# Nanobody mutations against an HTH arsR-type domain-containing protein

The target was a bacterial HTH arsR-type domain-containing protein: MDALAIFKALSNPTRLQIMEWLKYPSRFFDENSYTQQGLGFGVGICVGDIQRRSGLAQSVISAYLQAMKEAGLLESERIGKGTYYRRNEAVIDEFRKFISDDL

Starting nanobody, numbered sequentially rather than by an antibody scheme: EVQLVESGGGLVQAGGSLGLSCSASGLTVSKYVNGWYRQAPGKQREFVARIYPDGVTDYADTVKGRFTISRDNAKNTVYLQMNSLKPEDTAVYYCSSYKGGGRDYWGQGTLVTVSS

Predicted structure:
């Protein structure tokens, strides 16, 4: 866990919103297309759905998701033609403990 | 080996109540995101309810106020209490579990039939 990288990745309002969306995805995304493919939200949320929710250009969202993944906050998985992003709960738990114990 | 087994399905009159159980083995329900889904005949599977490890819950709009998801960590079991049942709630109900970075696990389903 690299705390400085995490702080840098979260120093943006859209990247903070993405963390909330991925924590409680049924509040922000329609699960129907996922269940039709035999998937649940456990695989994460596809880049297209994140982009549509954000209202930003796909290149901007792709760069944000990659930066958050490089910081260790997100994991990604390619399934079929789609790329799905989800929270890395182990890293987020370490970061929570860092905040509690060292700051 | 992870196994999820639903039980409690059956025939119930409209306006009635029914409780479903999902017994888990091979995982600890309190560390997983647990959910209920349903599939009516000829329809697509849809989300019903979810409970997160921190205890936060989410519900589909069609069941809010009528259904309650809960869990019993000592019994390693997830529940769905269904009240004020309608014929539209007739479906096979499936429980699911996932932990971030892992695959989703699914039960075999339990049939709920709501007669008018």
């Amino acid at each position: 866990m690299d705390a400085l990288a995490i702080f840098k990745a979260l120093s943006n309002p859209t990247r903070l919103q993405i963390m909330e969306w991925l924590k409680y995805p049924s509040r922000f995304f329609d699960e129907n297309s996922y269940t039709q493919q035999g998937l649940g939200f456990g695989v994460g949320i596809c880049v297209g759905d994140i982009q549509r929710r954000s209202g930003l250009a796909q290149s901007v969202i792709s760069a944000y998701l990659q930066a958050m993944k490089e910081a260790g906050l997100l994991e990604s998985e390619r399934i079929g033609k789609g790329t799905y992003y989800r929270r890395n709960e182990a890293v987020i738990d370490e970061f929570r403990k860092f905040i509690s114990d060292d700051l | 080996e992870v196994q999820l087994v639903e039980s409690g399905g059956g025939l119930v009159q409209a306006g009635g109540s029914l409780g479903l159980s999902c017994s888990a083995s091979g995982l600890t329900v309190s560390k997983y995101v647990n959910g209920w889904y349903r599939q009516a005949p000829g329809k697509q599977r849809e989300f019903v309810a979810r409970i997160y490890p921190d205890g936060v819950t989410d519900y589909a709009d069609t069941v809010k106020g009528r259904f309650t998801i809960s869990r019993d960590n000592a019994k390693n079991t997830v529940y769905l209490q269904m009240n004020s049942l309608k014929p539209e709630d007739t479906a096979v109900y499936y429980c699911s579990s996932y932990k971030g970075g892992g695959r989703d696990y699914w039960g075999q389903g339990t049939l709920v039939t709501v007669s008018s």

All structures and binding outcomes below came from computation, and none was measured.

## p.Asp54Met + p.Tyr98Leu

The p.Asp54Met + p.Tyr98Leu mutant was predicted to bind more weakly than the starting design, which remained the parent sequence. Binder Asp54 in CDR2 had only grazed target Lys23 and Tyr24, whereas Tyr98 in CDR3 had rested against target Phe41 and Gly42. The mutant could not be placed reliably. Loss of the aromatic ring was a plausible cause, although neither mutation was isolated.

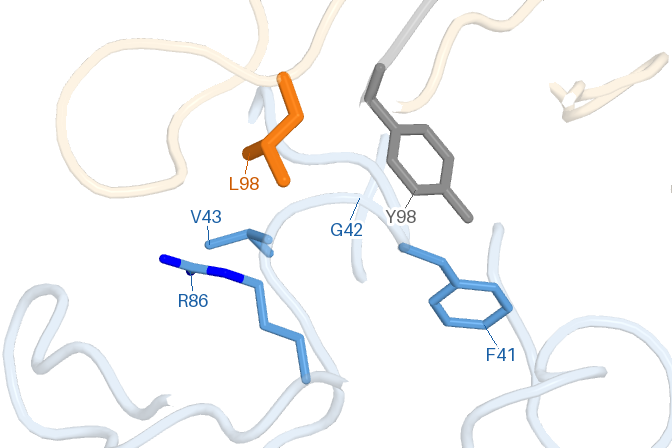
Close-up of p.Tyr98Leu, with the old side chain gray, the new one orange, and target Phe41, Gly42, Val43 and Arg86 blue. In every panel, a dashed line is a polar contact in that particular model; only those that persist from model to model count as bonds in the text.

## p.Val56Gly + p.Asp58Asn + p.Asp104Glu

Together, p.Val56Gly + p.Asp58Asn + p.Asp104Glu were predicted to be harmful. Binder Val56 had packed against target Tyr24, and binder Asp58 had hydrogen-bonded to target Ser26 and formed a salt bridge with Arg27. Binder Asp104 had met target Gly40 and bonded to the Gly42 backbone. The new contacts were uncertain, and lost packing, lost charge or the longer acid could each have mattered.

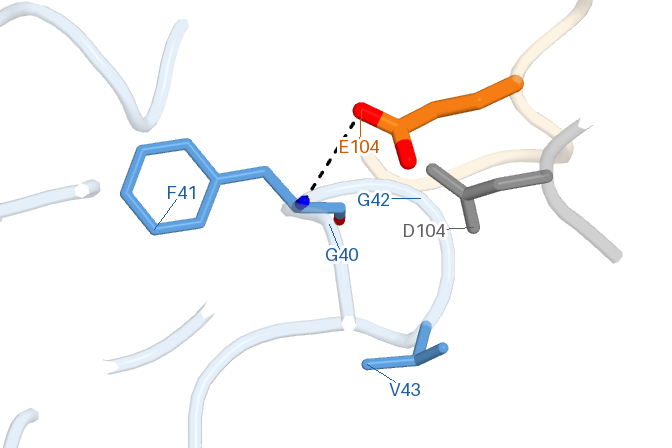
The p.Asp104Glu mutation beside target Gly40, Phe41, Gly42 and Val43.

## p.Asp54Thr + p.Tyr98Asn

The prediction for p.Asp54Thr + p.Tyr98Asn was deleterious, with no dependable bound structure. A small polar amide probably covered target Phe41 and Gly42 less well than the tyrosine ring had, though replacing binder Asp54 near target Lys23 may have contributed.

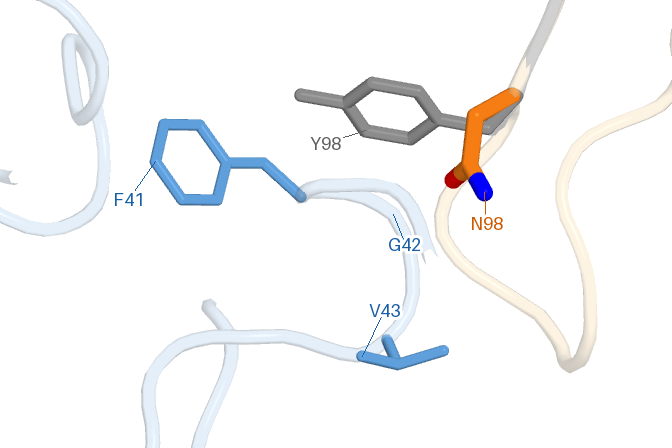
The p.Tyr98Asn mutation laid onto the earlier design's pose, with target Phe41, Gly42 and Val43.

## p.Tyr52Arg + p.Tyr98Leu + p.Asp104Gly

Weaker binding was predicted for p.Tyr52Arg + p.Tyr98Leu + p.Asp104Gly. The binder gave up two rings, one against target Tyr24 and one against target Phe41 and Gly42, along with the carboxylate that had bonded to Gly42. The mutant's orientation was unresolved, and the cost could not be divided among the three.

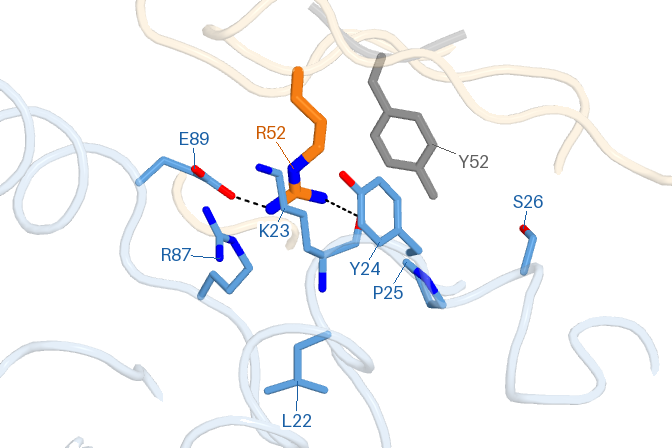
The p.Tyr52Arg mutation among target residues including Lys23, Tyr24, Pro25 and Ser26.

## p.Tyr98Asn

On its own, p.Tyr98Asn was predicted to be harmful. No trustworthy new contacts emerged, but this mutant isolated binder position 98. Target Phe41 is hydrophobic and Gly42 has no side chain to shield its backbone, so the patch probably suited a broad ring better than a short polar group.

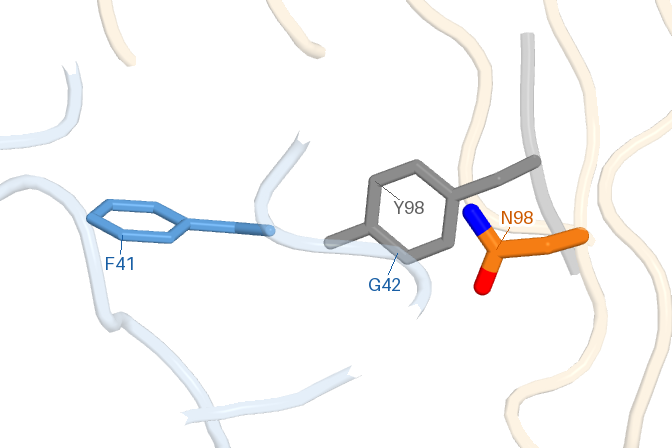
The p.Tyr98Asn mutation next to target Phe41 and Gly42.

## p.Tyr52Val + p.Asp104Glu

The pair p.Tyr52Val + p.Asp104Glu was predicted to be deleterious, and the binder's placement became uncertain. Valine may have been too short to reach target Tyr24 as tyrosine had. Glutamate kept the charge of binder Asp104, but its extra length may have fitted poorly beside target Gly40 and Gly42.

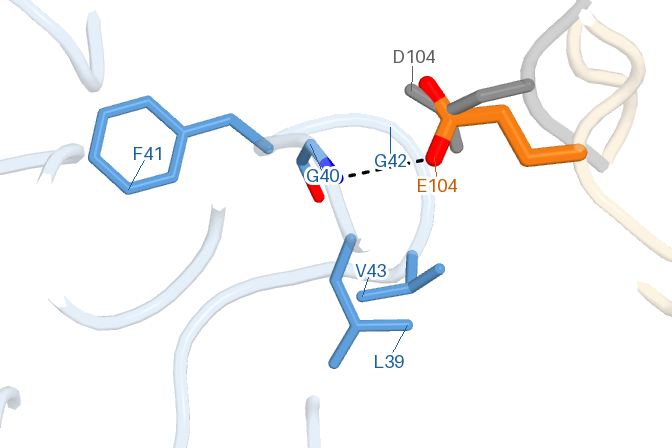
The p.Asp104Glu mutation with the target stretch from Leu39 to Val43.

## p.Tyr52Ser + p.Tyr98Val

With p.Tyr52Ser + p.Tyr98Val, the nanobody was predicted to bind more weakly. Much smaller side chains replaced the rings that had lain against target Tyr24 and against target Phe41 and Gly42. Lost packing was a likely explanation, though no reliable complex was available to confirm it.

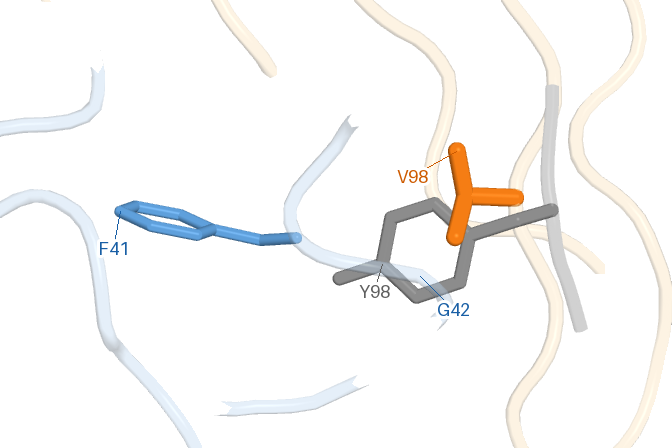
The p.Tyr98Val mutation laid onto the earlier design's pose, with target Phe41 and Gly42.

## p.Gly102Ser

The p.Gly102Ser mutation was predicted to be neutral, so the starting design stayed the parent sequence. Glycine and serine at this CDR3 position both merely brushed target Gly42, and the added hydroxyl apparently neither found a partner nor got in the way.

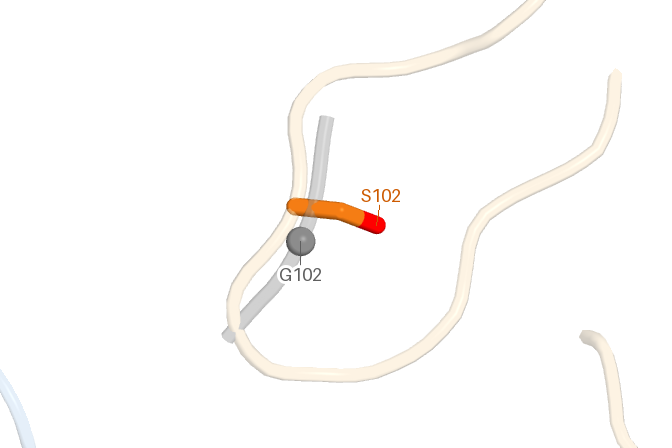
The p.Gly102Ser mutation, with no target residue near enough to draw.

## p.Asp54Arg + p.Gly100Ala

Combining p.Asp54Arg + p.Gly100Ala was predicted to be harmful. Binder Asp54 had been at the edge of target Lys23 and Tyr24, binder Gly100 had made no lasting contact, and the mutant had no clear placement, so contacts explained little. Arginine may have been repelled by target Lys23, or alanine may have restricted the CDR3 backbone.

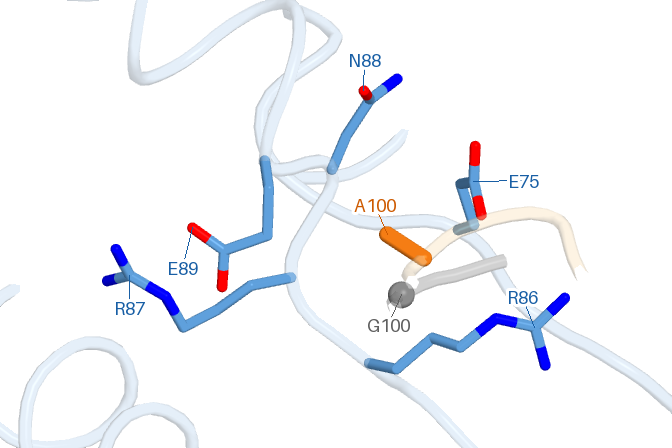
The p.Gly100Ala mutation with target Glu75 and Arg86 through Glu89.

## p.Gly101Glu + p.Asp104Leu

A deleterious effect was predicted for p.Gly101Glu + p.Asp104Leu. Binder Gly101 had lightly touched target Glu75 and Arg86, and glutamate added bulk and charge there. Leucine's side chain could not replace the hydrogen bond from binder Asp104 to target Gly42. With the new geometry undetermined, either mutation could have been responsible.

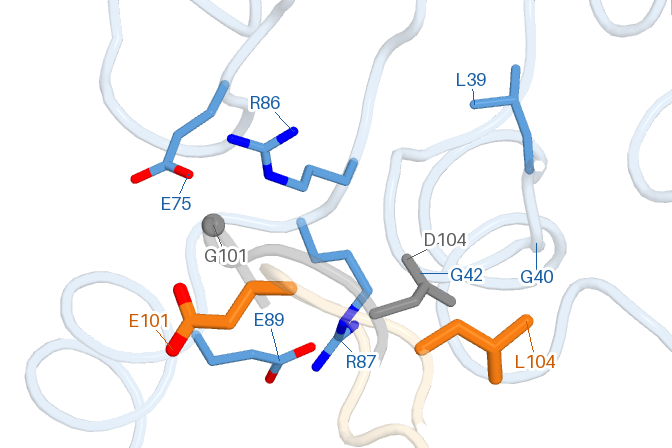
The p.Gly101Glu + p.Asp104Leu pair with target residues including Gly40, Gly42, Glu75 and Arg86.

## p.Asp54Ile + p.Tyr98Leu

The p.Asp54Ile + p.Tyr98Leu mutant was predicted to bind more weakly and gave no convincing bound arrangement. Leucine is hydrophobic but lacks a flat face to lay against target Phe41 and Gly42. That may have mattered, as may the loss of the acid near target Lys23.

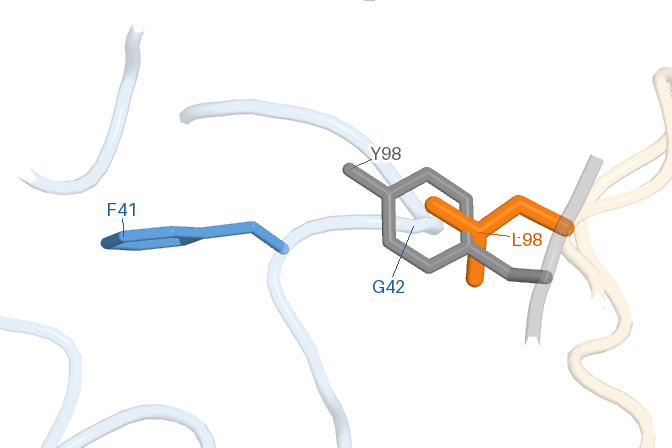
The p.Tyr98Leu mutation beside target Phe41 and Gly42.

## p.Gly102Ser + p.Asp104Ser

The p.Gly102Ser + p.Asp104Ser mutant was predicted to bind far more tightly and became the parent sequence. Binder Ser102 only grazed target Gly42 and Val43, while binder Ser104 skimmed target Gly40 and lacked aspartate's hydrogen bond to Gly42. Instead, binder Gly101 bonded to target Gly42, backbone to backbone. In the binder framework, Tyr37 and Gln44 lost their packing against target Thr35 and Gln36, respectively, and Arg45 lost its backbone hydrogen bond to target Thr35.

Since p.Gly102Ser alone had been neutral, the gain pointed to p.Asp104Ser, by itself or in concert with it. A small, uncharged polar residue may have let CDR3 settle its own backbone against the target.

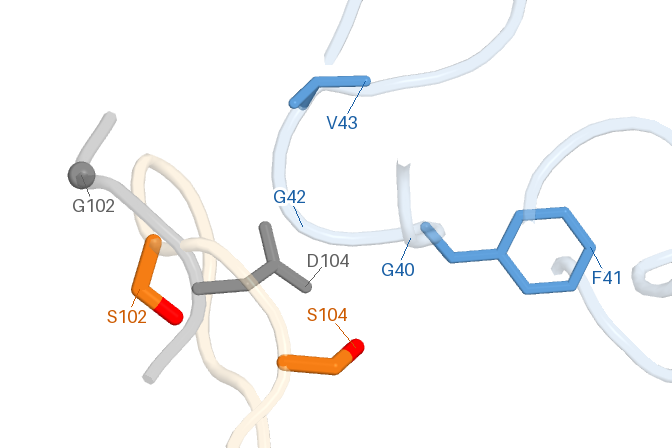
The p.Gly102Ser + p.Asp104Ser pair with target Gly40, Phe41, Gly42 and Val43.

## p.Tyr52Gln

Against the new parent sequence, p.Tyr52Gln was predicted to be strongly deleterious. Binder Tyr52 had leaned on target Tyr24 and by now also hydrogen-bonded to target Ser26. The mutant could not be positioned with confidence. Glutamine can also form hydrogen bonds, which suggested that the ring's shape and reach were what it failed to supply.

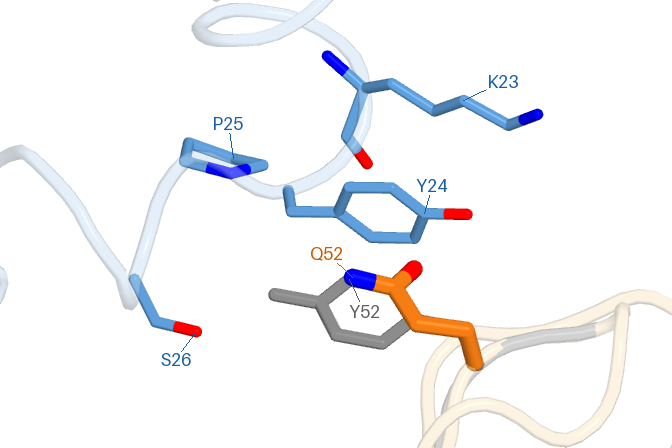
The p.Tyr52Gln mutation laid onto the earlier design's pose, with target Lys23, Tyr24, Pro25 and Ser26.

## p.Thr57Ile

The p.Thr57Ile mutation was predicted to be helpful and was carried forward. Both threonine and isoleucine made only marginal contact with target Arg27, so the contacts did not explain the gain. An effect on the shape of CDR2 was possible.

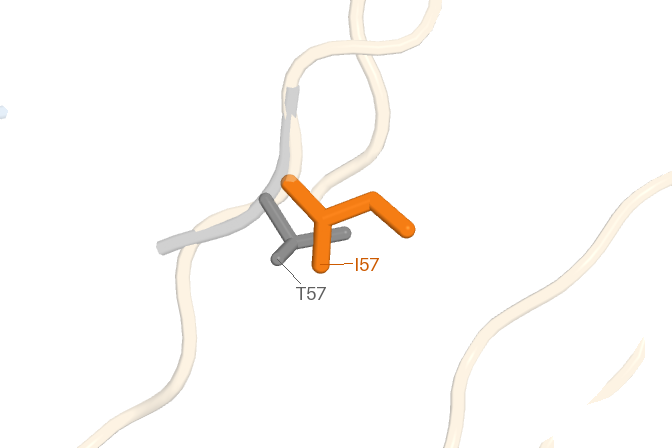
The p.Thr57Ile mutation, with no target residue close enough to show.

## p.Lys99Tyr

Much weaker binding was predicted for p.Lys99Tyr, and it was dropped. Binder Lys99 had scarcely reached target Gly42, and the mutant's contacts could not be established, leaving the size of the loss unexplained. Exchanging a flexible, charged chain for a bulky ring may have disturbed CDR3.

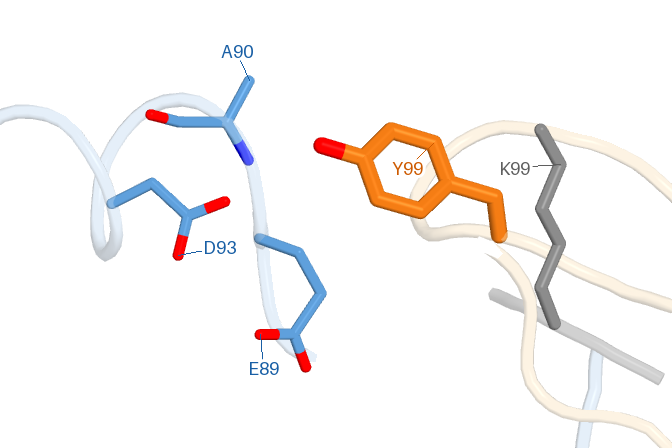
The p.Lys99Tyr mutation with target Glu89, Ala90 and Asp93.

## p.Val33Ser + p.Arg103Pro

The pair p.Val33Ser + p.Arg103Pro was predicted to be beneficial, and both entered the parent sequence. Neither position, in CDR1 and CDR3 respectively, held a steady target contact before or after. Elsewhere, binder Phe47 and Arg50 gained packing against target Ser26, as did binder Tyr52 against target Pro25. The effect seemed indirect: proline may have stiffened CDR3, or serine may have let neighboring side chains shift.

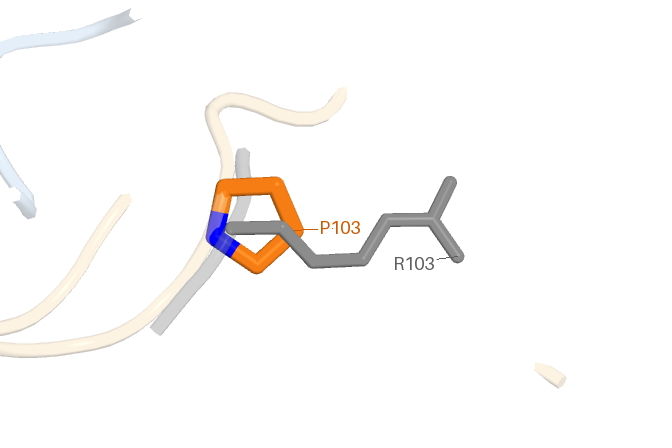
The p.Arg103Pro mutation, with no target residue within drawing range.

## p.Val56Asn + p.Tyr98Phe + p.Gly100Thr

Tighter binding was predicted for p.Val56Asn + p.Tyr98Phe + p.Gly100Thr, and all three were kept. Binder Asn56 preserved valine's packing against target Tyr24 and added a hydrogen bond to it. Binder Phe98 still covered target Phe41 and Gly42 and also reached Pro25, suggesting that this patch needed the ring but not the hydroxyl. Where binder Gly100 had only brushed target Gly42 and Arg86, threonine rested against target Arg86 and Glu89. Binder Tyr37 lost its packing against target Glu31. Each mutation added a contact, but none could be credited separately.

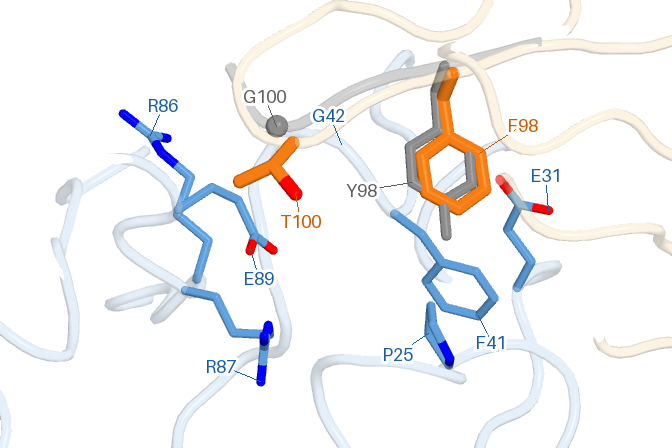
The p.Tyr98Phe + p.Gly100Thr mutations with target residues including Pro25, Phe41, Gly42, Arg86 and Glu89.

## The resulting design and the target's preferences

The best design carried p.Val33Ser + p.Val56Asn + p.Thr57Ile + p.Tyr98Phe + p.Gly100Thr + p.Gly102Ser + p.Arg103Pro + p.Asp104Ser. It was predicted to bind far more tightly than the starting nanobody, through a confidently modelled interface.

Final sequence: EVQLVESGGGLVQAGGSLGLSCSASGLTVSKYSNGWYRQAPGKQREFVARIYPDGNIDYADTVKGRFTISRDNAKNTVYLQMNSLKPEDTAVYYCSSFKTGSPSYWGQGTLVTVSS

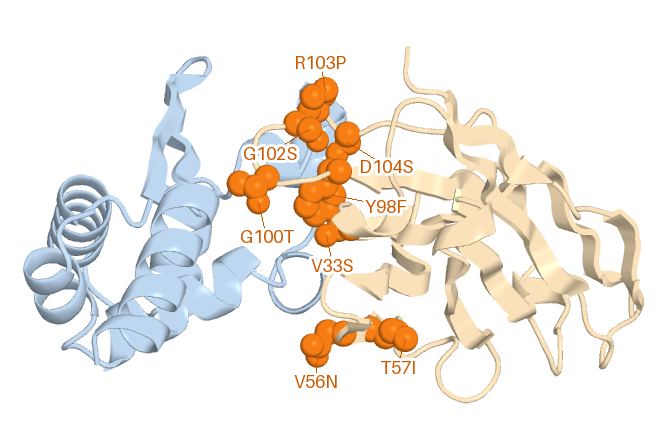
The whole final complex, with the target pale blue, the binder pale orange and the side chains that differ from the start as orange spheres.

The predictions favored two aromatic anchors on the binder: tyrosine at position 52, against target Tyr24, Pro25 and the Ser26 backbone, and phenylalanine or tyrosine at 98, against target Phe41 and Gly42. Charged and polar side chains surrounded them. Binder Asp54, Asp58 and Arg50 formed salt bridges with target Lys23, Arg27 and Glu31, respectively, and binder Asp54 and Asn56 hydrogen-bonded to target Tyr24. Binder framework residues Tyr37, Arg45 and Phe47 met target Glu31, Asn32 and Ser26, though, like Arg50, they were never varied.

In CDR3, the favored arrangement had Thr100 against target Arg86 and Glu89, Gly101 bonded to the backbone of target Gly42, and a small serine at 104. Binder Ile57 and the Ser33 and Pro103 pair were also favored despite little direct contact.

The clearest things to avoid were a polar amide in place of either aromatic anchor and tyrosine at binder position 99. The predictions also went against other nonaromatic residues at 52 or 98, replacing the acids at 54 or 58, and glutamate, leucine or glycine at 104, although those appeared only in combined mutants.